Changing a nanobody's contacts with a DUF4442 domain protein, one candidate at a time

The target was a DUF4442 domain-containing protein; DUF stands for "domain of unknown function".

Target sequence: MSTPLLSLYHRLQRWPAGTWLFSRAVCFKAPYFASIAPRITRLEHGRCEGTLADRRRVRNHIGTVHAIAMCNLAELTAGLMVDASLPKGMRWIPKGMQVQYLAKARGTLQAVALPAQPIVAAAEGYALPVTVSVRDRAGTEVFSAVIDMWMSPAK

The site combined strands and loops. Its greasy surface included Val99, Val112, Leu114, Pro115, Ala116 and Val146. Around that lay charged residues: Arg42, Arg47 and Arg135 on the positive side, Glu44, Glu141 and Asp148 on the negative.

The binder was a nanobody, a single antibody domain that makes most of its contacts through three loops, CDR1 to CDR3. Residues are numbered sequentially along each chain.

Starting binder sequence: QVQLVESGGGLVQAGGSLRLSCAASGRTSSIQAMGWFRQAQGKEREFVATIHIRFPLTYYTNSVKGRFTISRDDATNTVYLQMNSLKPEDTAIYYCAALDPFRRGGRVTFESFYYWGQGTQVTVSS

Predicted structure:
């Protein structure tokens, strides 16, 4: 089962610049996310991976990647993951986010968004926790979040 | 790298209680959530409950809300499922599972959890 978002992602991956084009299209539709210049490097049912480059615009005053830039990346990857996994007749809304800053963040960061329970079609609304982990190039986790999504029937 | 061992299953009368345990060992520092799934004979594996490791948040499938409680002992890396007011339809093999976002498994979309225990049988008689 493929959503329109996931179909677009797969279609663009046939091209060398497909990852970049997809990421730019997402930022065009949701401009606030452009502030971190994200790249969506993997999108599939139940998983989204994205990266954030360590550039001056996303750094804090001590030269590491700003905590809020990582929150931006977390919300983006979680939302894309849910959209790519959305069963027909369901909708979602973010209800909150809890975060932990685990280590100083330097260099290109990679985020992974996963649901902490199955994403299913249901006649009643239910909570869907989405975990987001961010690690640096050495594999050190620098940031962790849970985004609480509310899943409900579209009607 | 991570081993999950369930215990506490058995035979119990309807209305009774059981407490399942799942001990996690190995390289557990990357585990973000642990949970319970169950599979009745002839049926697909279904979600029961999840507890998040870093944020003390719990989630339950609707059919067990109010009857089952998931909890965790941080010191021992052990997750519990307290099952009260058991019904014959709760009969299943109960599996412990753990979510590790740094592991890349083949069936992530179907089951978000990478590590799985061997399961423990729970049988509820009428």
């Amino acid at each position: 089962m493929s959503t329109p978002l996931l179909s677009l992602y797969h279609r663009l991956q046939r091209w060398p610049a497909g990852t970049w084009l997809f990421s730019r299209a997402v930022c065009f539709k949701a401009p606030y996310f452009a502030s971190i210049a994200p790249r969506i490097t993997r999108l599939e049912h139940g998983r989204c991976e994205g990266t954030l480059a360590d550039r001056r615009r996303v750094r804090n005053h001590i030269g590491t990647v700003h905590a809020i830039a990582m929150c931006n990346l977390a919300e983006l990857t979680a939302g894309l993951m849910v959209d790519a996994s959305l069963p027909k007749g369901m909708r979602w809304i973010p209800k909150g986010m809890q975060v932990q800053y685990l280590a100083k963040a330097r260099g290109t960061l990679q985020a992974v968004a996963l649901p902490a329970q199955p994403i299913v079609a249901a006649a009643e609304g239910y909570a869907l926790p989405v975990t987001v982990s961010v690690r640096d190039r050495a594999g050190t986790e620098v940031f962790s979040a849970v985004i609480d999504m509310w899943m409900s029937p579209a009607k | 790298q991570v081993q999950l061992v369930e215990s506490g299953g058995g035979l119990v009368q309807a209305g009774g209680s059981l407490r399942l345990s799942c001990a996690a060992s190995g390289r557990t520092s990357s585990i973000q959530a642990m949970g319970w799934f169950r599979q009745a004979q002839g049926k697909e594996r279904e979600f029961v409950a999840t507890i998040h490791i870093r944020f003390p948040l719990t989630y339950y499938t609707n059919s067990v809300k109010g009857r089952f409680t998931i909890s965790r002992d941080d010191a021992t890396n052990t997750v519990y499922l307290q099952m009260n007011s058991l019904k014959p339809e709760d009969t299943a093999i109960y599996y412990c599972a753990a979510l590790d976002p740094f592991r890349r498994g083949g069936r992530v979309t179907f089951e978000s959890f990478y590590y799985w225990g061997q399961g423990t049988q729970v049988t509820v008689s009428s």

Every structure here was modelled, and every effect on binding is a computed estimate that no experiment has tested. Each candidate was compared with the template, meaning the best design so far.

The first candidate carried Q32N/R54N/F55S, one mutation in CDR1 and two in CDR2. The variant's affinity probably sank below the template's, so the template stayed. Phe55 had lain against a broad patch of the target, from Gln98 to Gln100 and from Ser144 to Val146; Ser55 made only slight contact with Gln100 and Val146. Asn54 gave up Arg54's salt bridge with target Glu141, while Asn32 kept its hydrogen bond to that same residue. Serine is small and polar, which probably suited the greasy patch poorly, though three mutations shared the result.

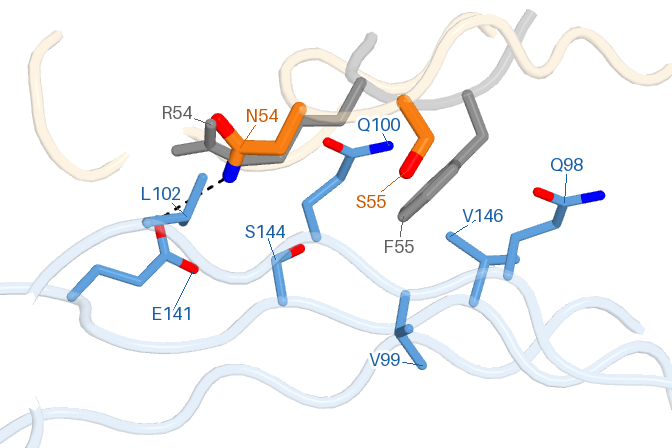
Close-up of F55S and R54N near the target's Gln98, Val99, Gln100, Glu141 and Val146, with the old side chains gray, the new ones orange and the target blue. The close-ups each come from a single predicted structure, whose polar contacts are dashed; the description keeps to bonds found in a majority of the models.

Next came L57N/Y59F in CDR2 with R103E in CDR3. Given these mutations, the model expected diminished binding, and the template was kept. Leu57 had rested on target Gln98 and Val146; Asn57 swapped that for a hydrogen bond to Gln98. Phe59 still touched Pro129 but lost Tyr59's hydrogen bond to Asp148, presumably because phenylalanine has no hydroxyl. Residue 103 made only a faint contact with Arg47 either way.

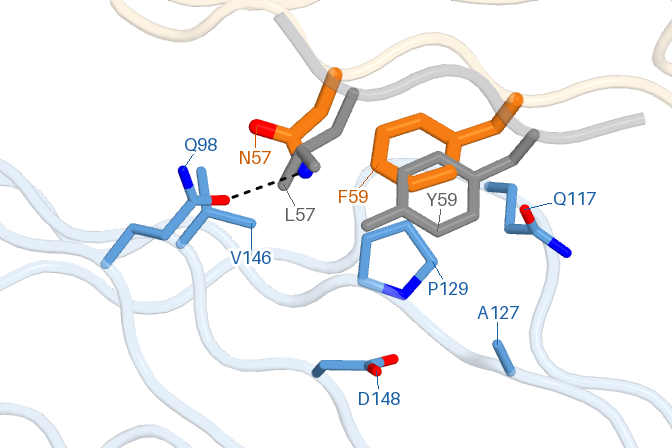
Close-up of Y59F and L57N beside the target's Gln98, Pro129, Val146 and Asp148.

The third candidate was F55L/F102V/F113L, trimming one aromatic in CDR2 and two in CDR3. Modelled in complex with the target, it was seemingly about the same as a binder, and the template did not change. Leu55 still covered Gln98, Val99, Ala145 and Val146. Val102 held on to target Arg135 but left Ser133, and Leu113 moved from Ala116 to Pro115. All three replacements were still hydrophobic, which may be why the losses were tolerated.

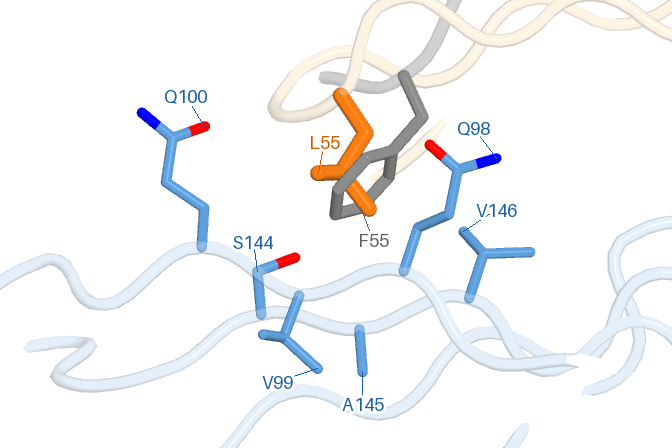
Close-up of F55L against the target's Gln98, Val99, Gln100, Ala145 and Val146.

A33L in CDR1 was then paired with F55M in CDR2. Versus the template, this variant was probably the weaker binder, and it was set aside. Ala33 had no steady contact; Leu33 reached target Ala116 and Thr131. Met55 kept much of the patch but lost Val99 and Val146. Elsewhere, Thr50 lost its hydrogen bond to the backbone of Ala116, and Tyr59 its bond to Asp148. The larger side chain at 33 may have disturbed its neighbours, but the pair cannot be separated.

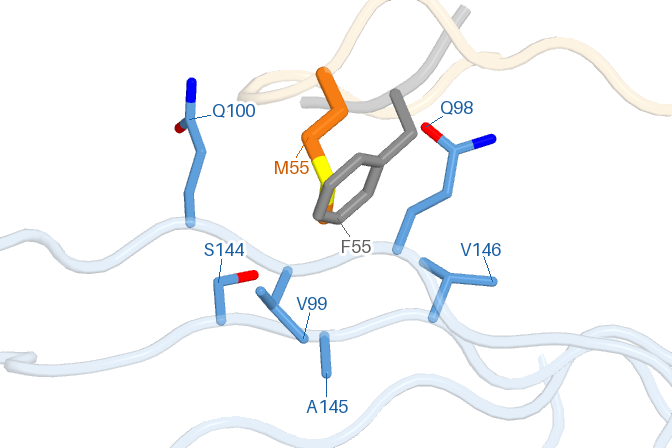
Close-up of F55M with the target's Gln98, Val99, Gln100, Ser144 and Val146.

L57K in CDR2 came together with F102L/R104Y in CDR3. The model suggested that this trio left affinity for the target higher than before, and all three mutations entered the template. Lys57 formed a salt bridge with target Asp148 while still touching Val146. Leu102 kept Arg135 but not Ser133. Arg104 had sat near two like charges, Arg42 and Arg47, with a salt bridge to Glu49; Tyr104 instead lay against both arginines and hydrogen-bonded to Arg42. Opposite charges meeting at 57 and like charges parting at 104 would both be plausible reasons, but nothing here told them apart.

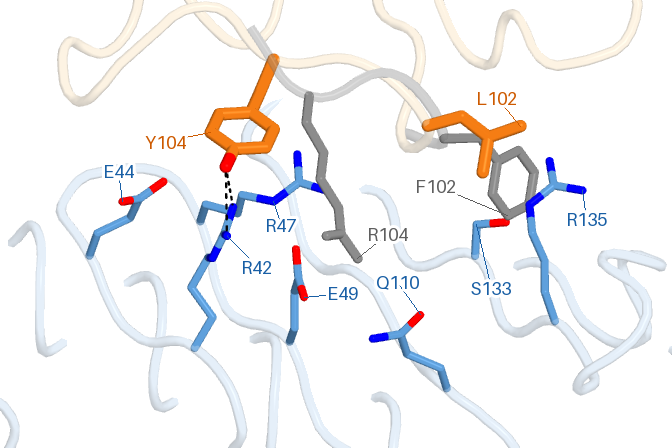
Close-up of R104Y and F102L near the target's Arg42, Arg47, Glu49, Ser133 and Arg135.

R54N/F55N put two asparagines side by side in CDR2. Under this variant, interaction with the target was predicted to be strongly disfavoured, and the template held. Asn54 kept hydrogen bonds to target Glu141 and Ser144 but lost the salt bridge and the contacts with Gln100 and Leu102. Asn55 was left with faint touches on Gln98 and Gln100. As with serine earlier, a small polar side chain probably could not replace phenylalanine's greasy surface.

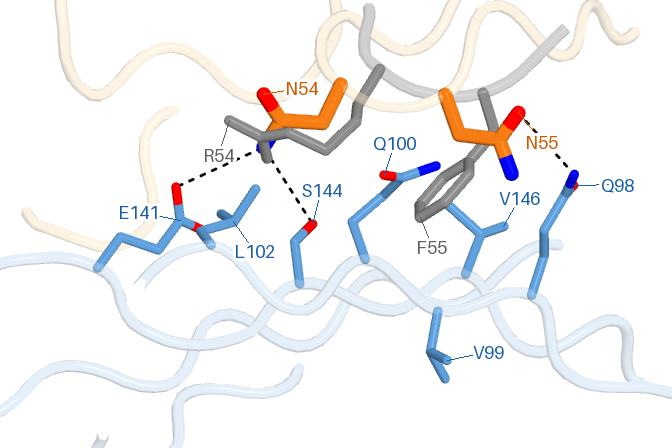
Close-up of F55N and R54N near the target's Gln98, Gln100, Leu102, Glu141 and Ser144.

H52F in CDR2 was tried with Y114E, late in CDR3. The variant's affinity probably sank below the template's, and neither mutation was kept. Phe52 seemed to gain, adding target Ala116 and Pro129 to His52's contact with Val146. Residue 114 had no steady contact before or after. Arg54, however, lost its hydrogen bond to Ser144 and gained one from its backbone to Gln100. The contacts do not clearly explain the drop.

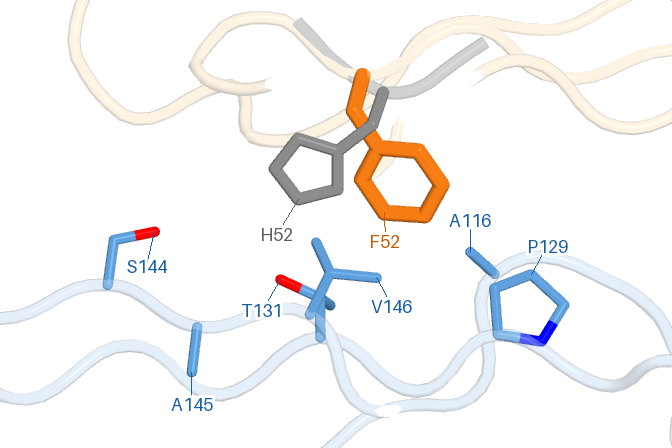
Close-up of H52F near the target's Ala116, Pro129 and Val146.

The following candidate was F55W/Y59F in CDR2 plus T109Y in CDR3. Given these mutations, the model expected binding that was greatly diminished, so the template stayed. Trp55 kept most of the patch and gained a hydrogen bond to target Gln98, but lost Val99. Phe59 again lacked the bond to Asp148, and Arg54 lost its contacts with Gln100 and Ser144. Tyr109 gave up only faint touches. Tryptophan's extra bulk may have crowded this stretch, though the mutations came as a set.

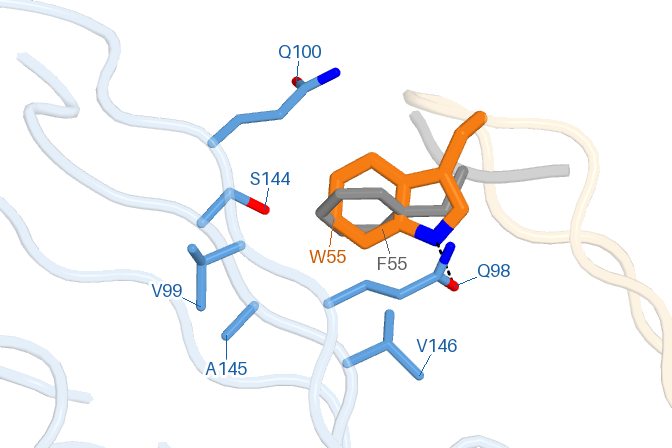
Close-up of F55W with the target's Gln98, Val99, Gln100, Ser144 and Val146.

H52L in CDR2 was joined by T109K in CDR3. Modelled in complex with the target, this variant was seemingly a stronger binder, and both mutations became part of the template. Leu52 kept the contact with target Val146, and a greasy side chain plausibly suits valine better than histidine does. Lys109 had no steady contact, so its share is unclear. Arg54 regained its backbone hydrogen bond to Gln100 but lost its bond to Ser144.

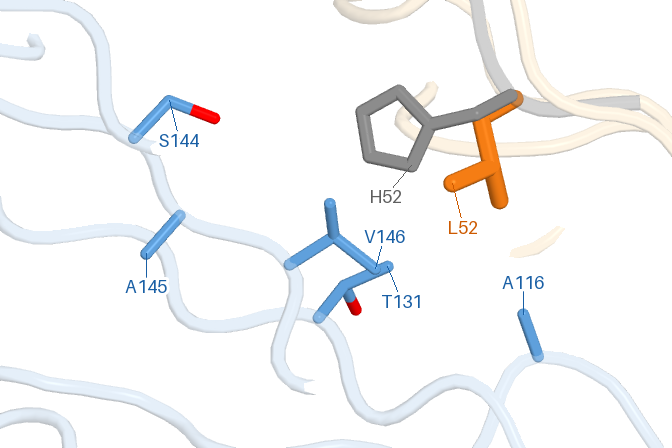
Close-up of H52L near the target's Ala116, Ser144 and Val146.

F55M returned, now with Y59D in CDR2 and F113N in CDR3. Versus the template, this variant was probably the weaker binder, and it was dropped. Met55 lost target Gln100 and Ser144. Asp59 kept only faint contacts and no longer bonded to Asp148; two acids close together would be expected to repel. Asn113 left Ala116 for Leu114 and hydrogen bonds to Arg47 and the backbone of Gly46, which evidently did not make up the difference.

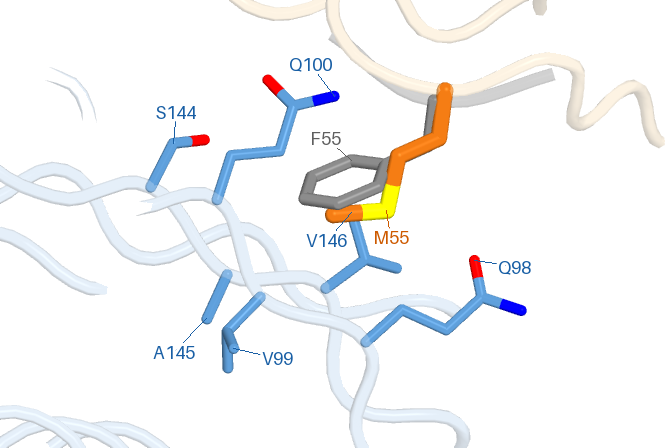
Close-up of F55M with the target's Gln98, Val99, Gln100, Ser144 and Val146.

L52Y/K57V changed two CDR2 positions that had already been altered. The model suggested that the pair left affinity for the target far lower than before, and the template stood. Tyr52 touched more of the target, adding Ala116 and Pro129 to Val146. Val57 kept only a faint contact with Gln98 and lost Lys57's salt bridge with Asp148. Valine carries no charge to answer that aspartate, a likely part of the cost, though Tyr52 may have contributed.

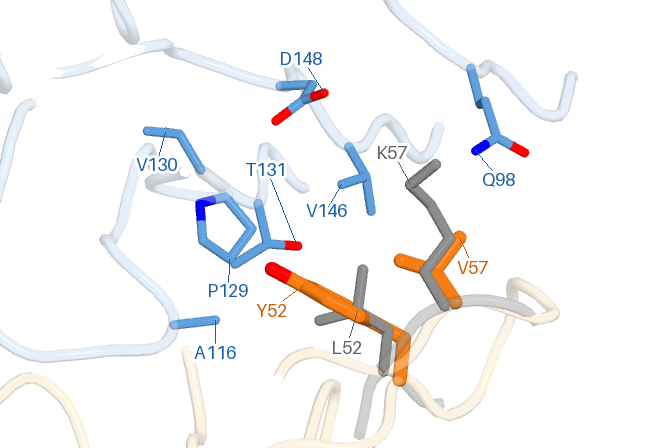
Close-up of L52Y and K57V near the target's Gln98, Ala116, Pro129, Val146 and Asp148.

F55L came back alongside D100Y/Y104W in CDR3. Under this variant, interaction with the target was predicted to be disfavoured, and the template was retained. Leu55 now touched only target Gln98 and Val146. Tyr100 made slight contacts, and Trp104 exchanged the hydrogen bond to Arg42 for one to Glu44. Leucine offers less surface than phenylalanine, but F55L had earlier appeared in a candidate that held level, so it cannot be blamed alone.

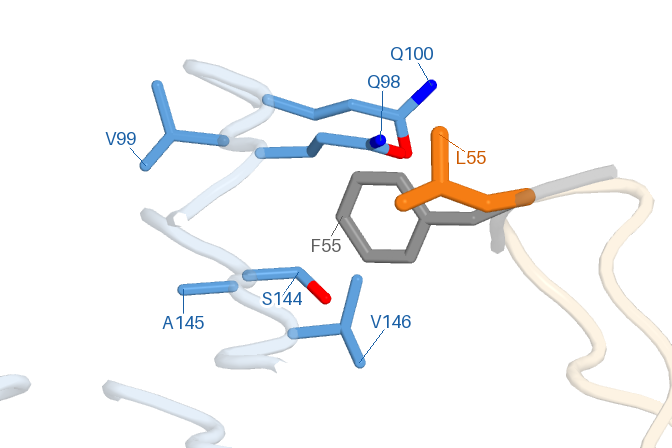
Close-up of F55L with the target's Gln98, Val99, Gln100, Ala145 and Val146.

R54K in CDR2 was combined with Y104R/F110Y in CDR3. The variant's affinity probably stayed about level with the template's, which was left as it was. Lys54 kept both the backbone hydrogen bond to target Gln100 and the salt bridge with Glu141, as its matching positive charge would allow. Arg104 put back the like charge near Arg42 and Arg47 without a visible penalty, and residue 110 made only a faint contact with Pro118 either way.

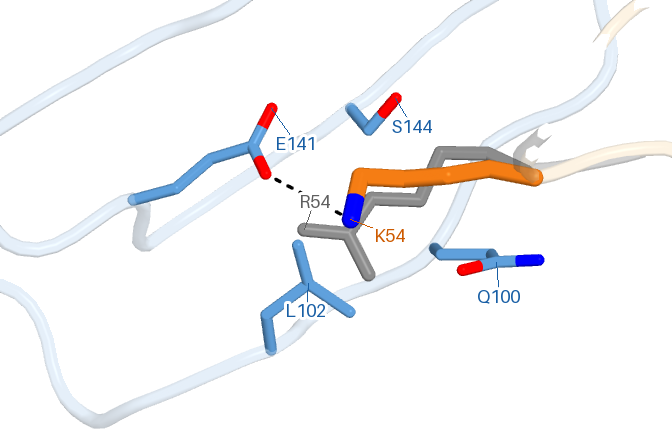
Close-up of R54K near the target's Gln100, Leu102, Glu141 and Ser144.

E111D/S112N altered two neighbours in CDR3. Given both, the model expected binding that was more or less unaltered, and the template remained. Asp111, with its shorter side chain, lost Glu111's hydrogen bond to target His45. Asn112 kept the bond to the backbone of Pro115 but no longer touched Leu114. Neither loss seemed to matter much.

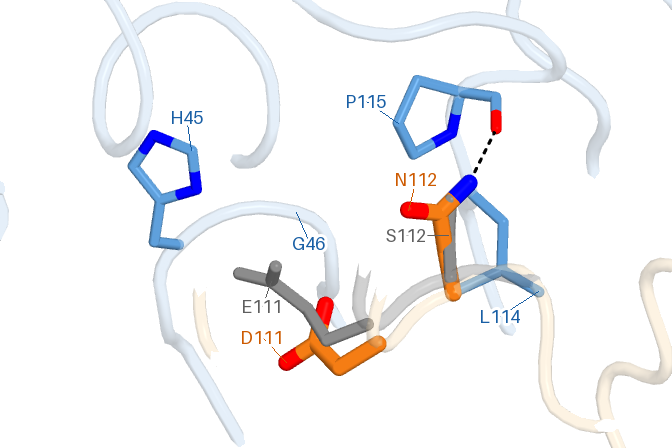
Close-up of S112N and E111D near the target's His45, Gly46, Leu114 and Pro115.

R54E reversed a charge in CDR2, while Y104G removed a side chain in CDR3. Modelled in complex with the target, the variant was seemingly little different as a binder, and the template was unchanged. Glu54 sat near target Glu141, a like charge where there had been a salt bridge, yet its backbone bond to Gln100 survived and it gained a hydrogen bond to Ser144. Gly104 had only a backbone bond to Arg47. The contacts alone would not have foretold so even a result.

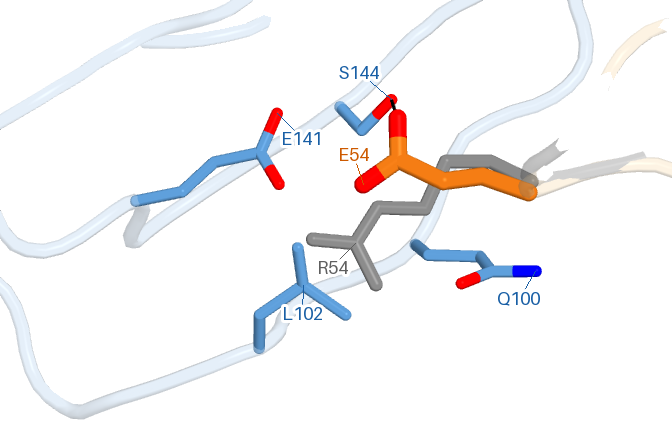
Close-up of R54E near the target's Gln100, Leu102, Glu141 and Ser144.

F110L/S112N/F113W followed, all in CDR3. Versus the template, this variant was probably about as good a binder, and it was not carried forward. Trp113 still rested on target Ala116, another large aromatic doing the same job. Asn112 traded Pro115 for a hydrogen bond to the backbone of Gly46, and Leu110 kept a faint touch on Pro118.

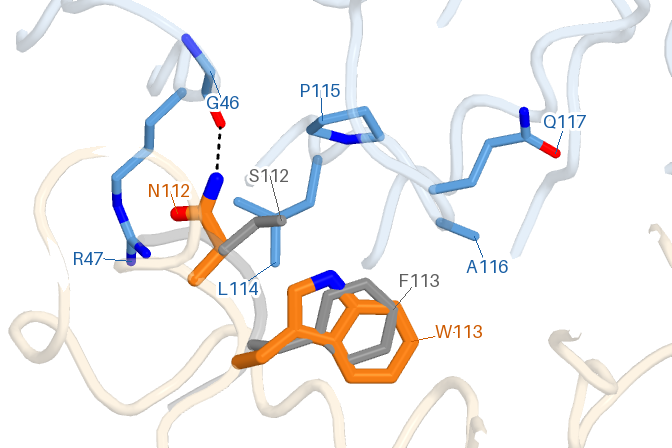
Close-up of S112N and F113W near the target's Gly46, Leu114, Pro115 and Ala116.

Then came Y104H/S112Y, also in CDR3. The model suggested that the pair left affinity for the target roughly where it was, so the template stood. His104 kept Arg47 but lost Arg42. Tyr112 gave up the hydrogen bond to the backbone of Pro115 and spread over Gly46, Pro115 and Pro118, a larger side chain covering more of the loop.

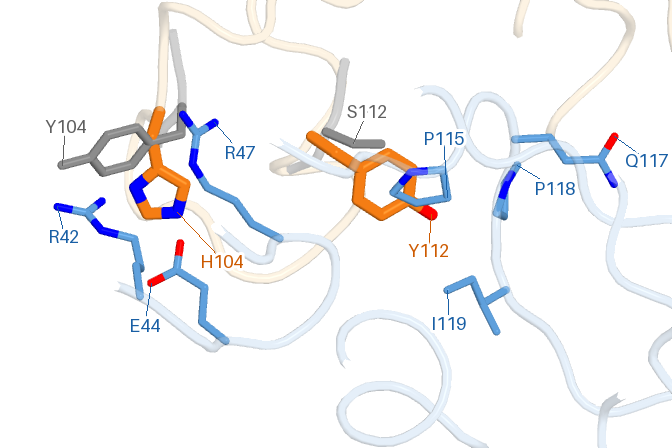
Close-up of S112Y and Y104H near the target's Arg42, Arg47, Pro115 and Pro118.

With every candidate told, the overall best was the template set by H52L/T109K. It differed from the start by H52L, L57K, F102L, R104Y and T109K, and was predicted to bind far better.

Final binder sequence: QVQLVESGGGLVQAGGSLRLSCAASGRTSSIQAMGWFRQAQGKEREFVATILIRFPKTYYTNSVKGRFTISRDDATNTVYLQMNSLKPEDTAIYYCAALDPLRYGGRVKFESFYYWGQGTQVTVSS

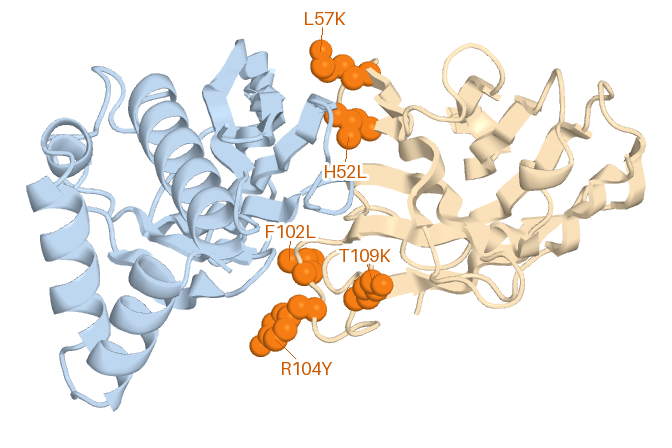
The whole final complex, with the target pale blue, the binder pale orange and the side chains that differ from the start shown as orange spheres.

What, then, does this target want from a binder? The predictions favor a CDR2 that carries much of the interface. Position 55 wants phenylalanine against the patch from Gln98 to Gln100 and Ser144 to Val146. Serine and asparagine appeared only in weaker candidates, as did methionine and tryptophan; leucine held level once and fell once, each time in company.

At 57, a positive charge facing Asp148 looks best: lysine came in with a gain, and candidates with asparagine or valine there did worse. Tyrosine at 59, touching Pro129 and bonding to Asp148, is worth keeping, since phenylalanine and aspartate appeared only in weaker sets. At 52, a modest greasy side chain such as leucine is favored over larger aromatics, even though those touched more of the target. None of these effects was isolated.

Position 54 is less clear. Lysine and even glutamate held level, while asparagine appeared only in losing candidates, both of which also lost Phe55. Its salt bridge with Glu141 therefore looks helpful but not essential.

CDR3 seems more forgiving. Position 104 accepted arginine, glycine and histidine at little predicted cost, so tyrosine there may not have driven the earlier gain. Position 112 tolerated asparagine and tyrosine, and 113 tolerated leucine and tryptophan, which suggests a greasy side chain near Ala116 and Pro115. Above all, the predictions advise against small polar side chains at 55, against giving up the charge at 57, and against judging a mutation by how many new contacts it appears to make.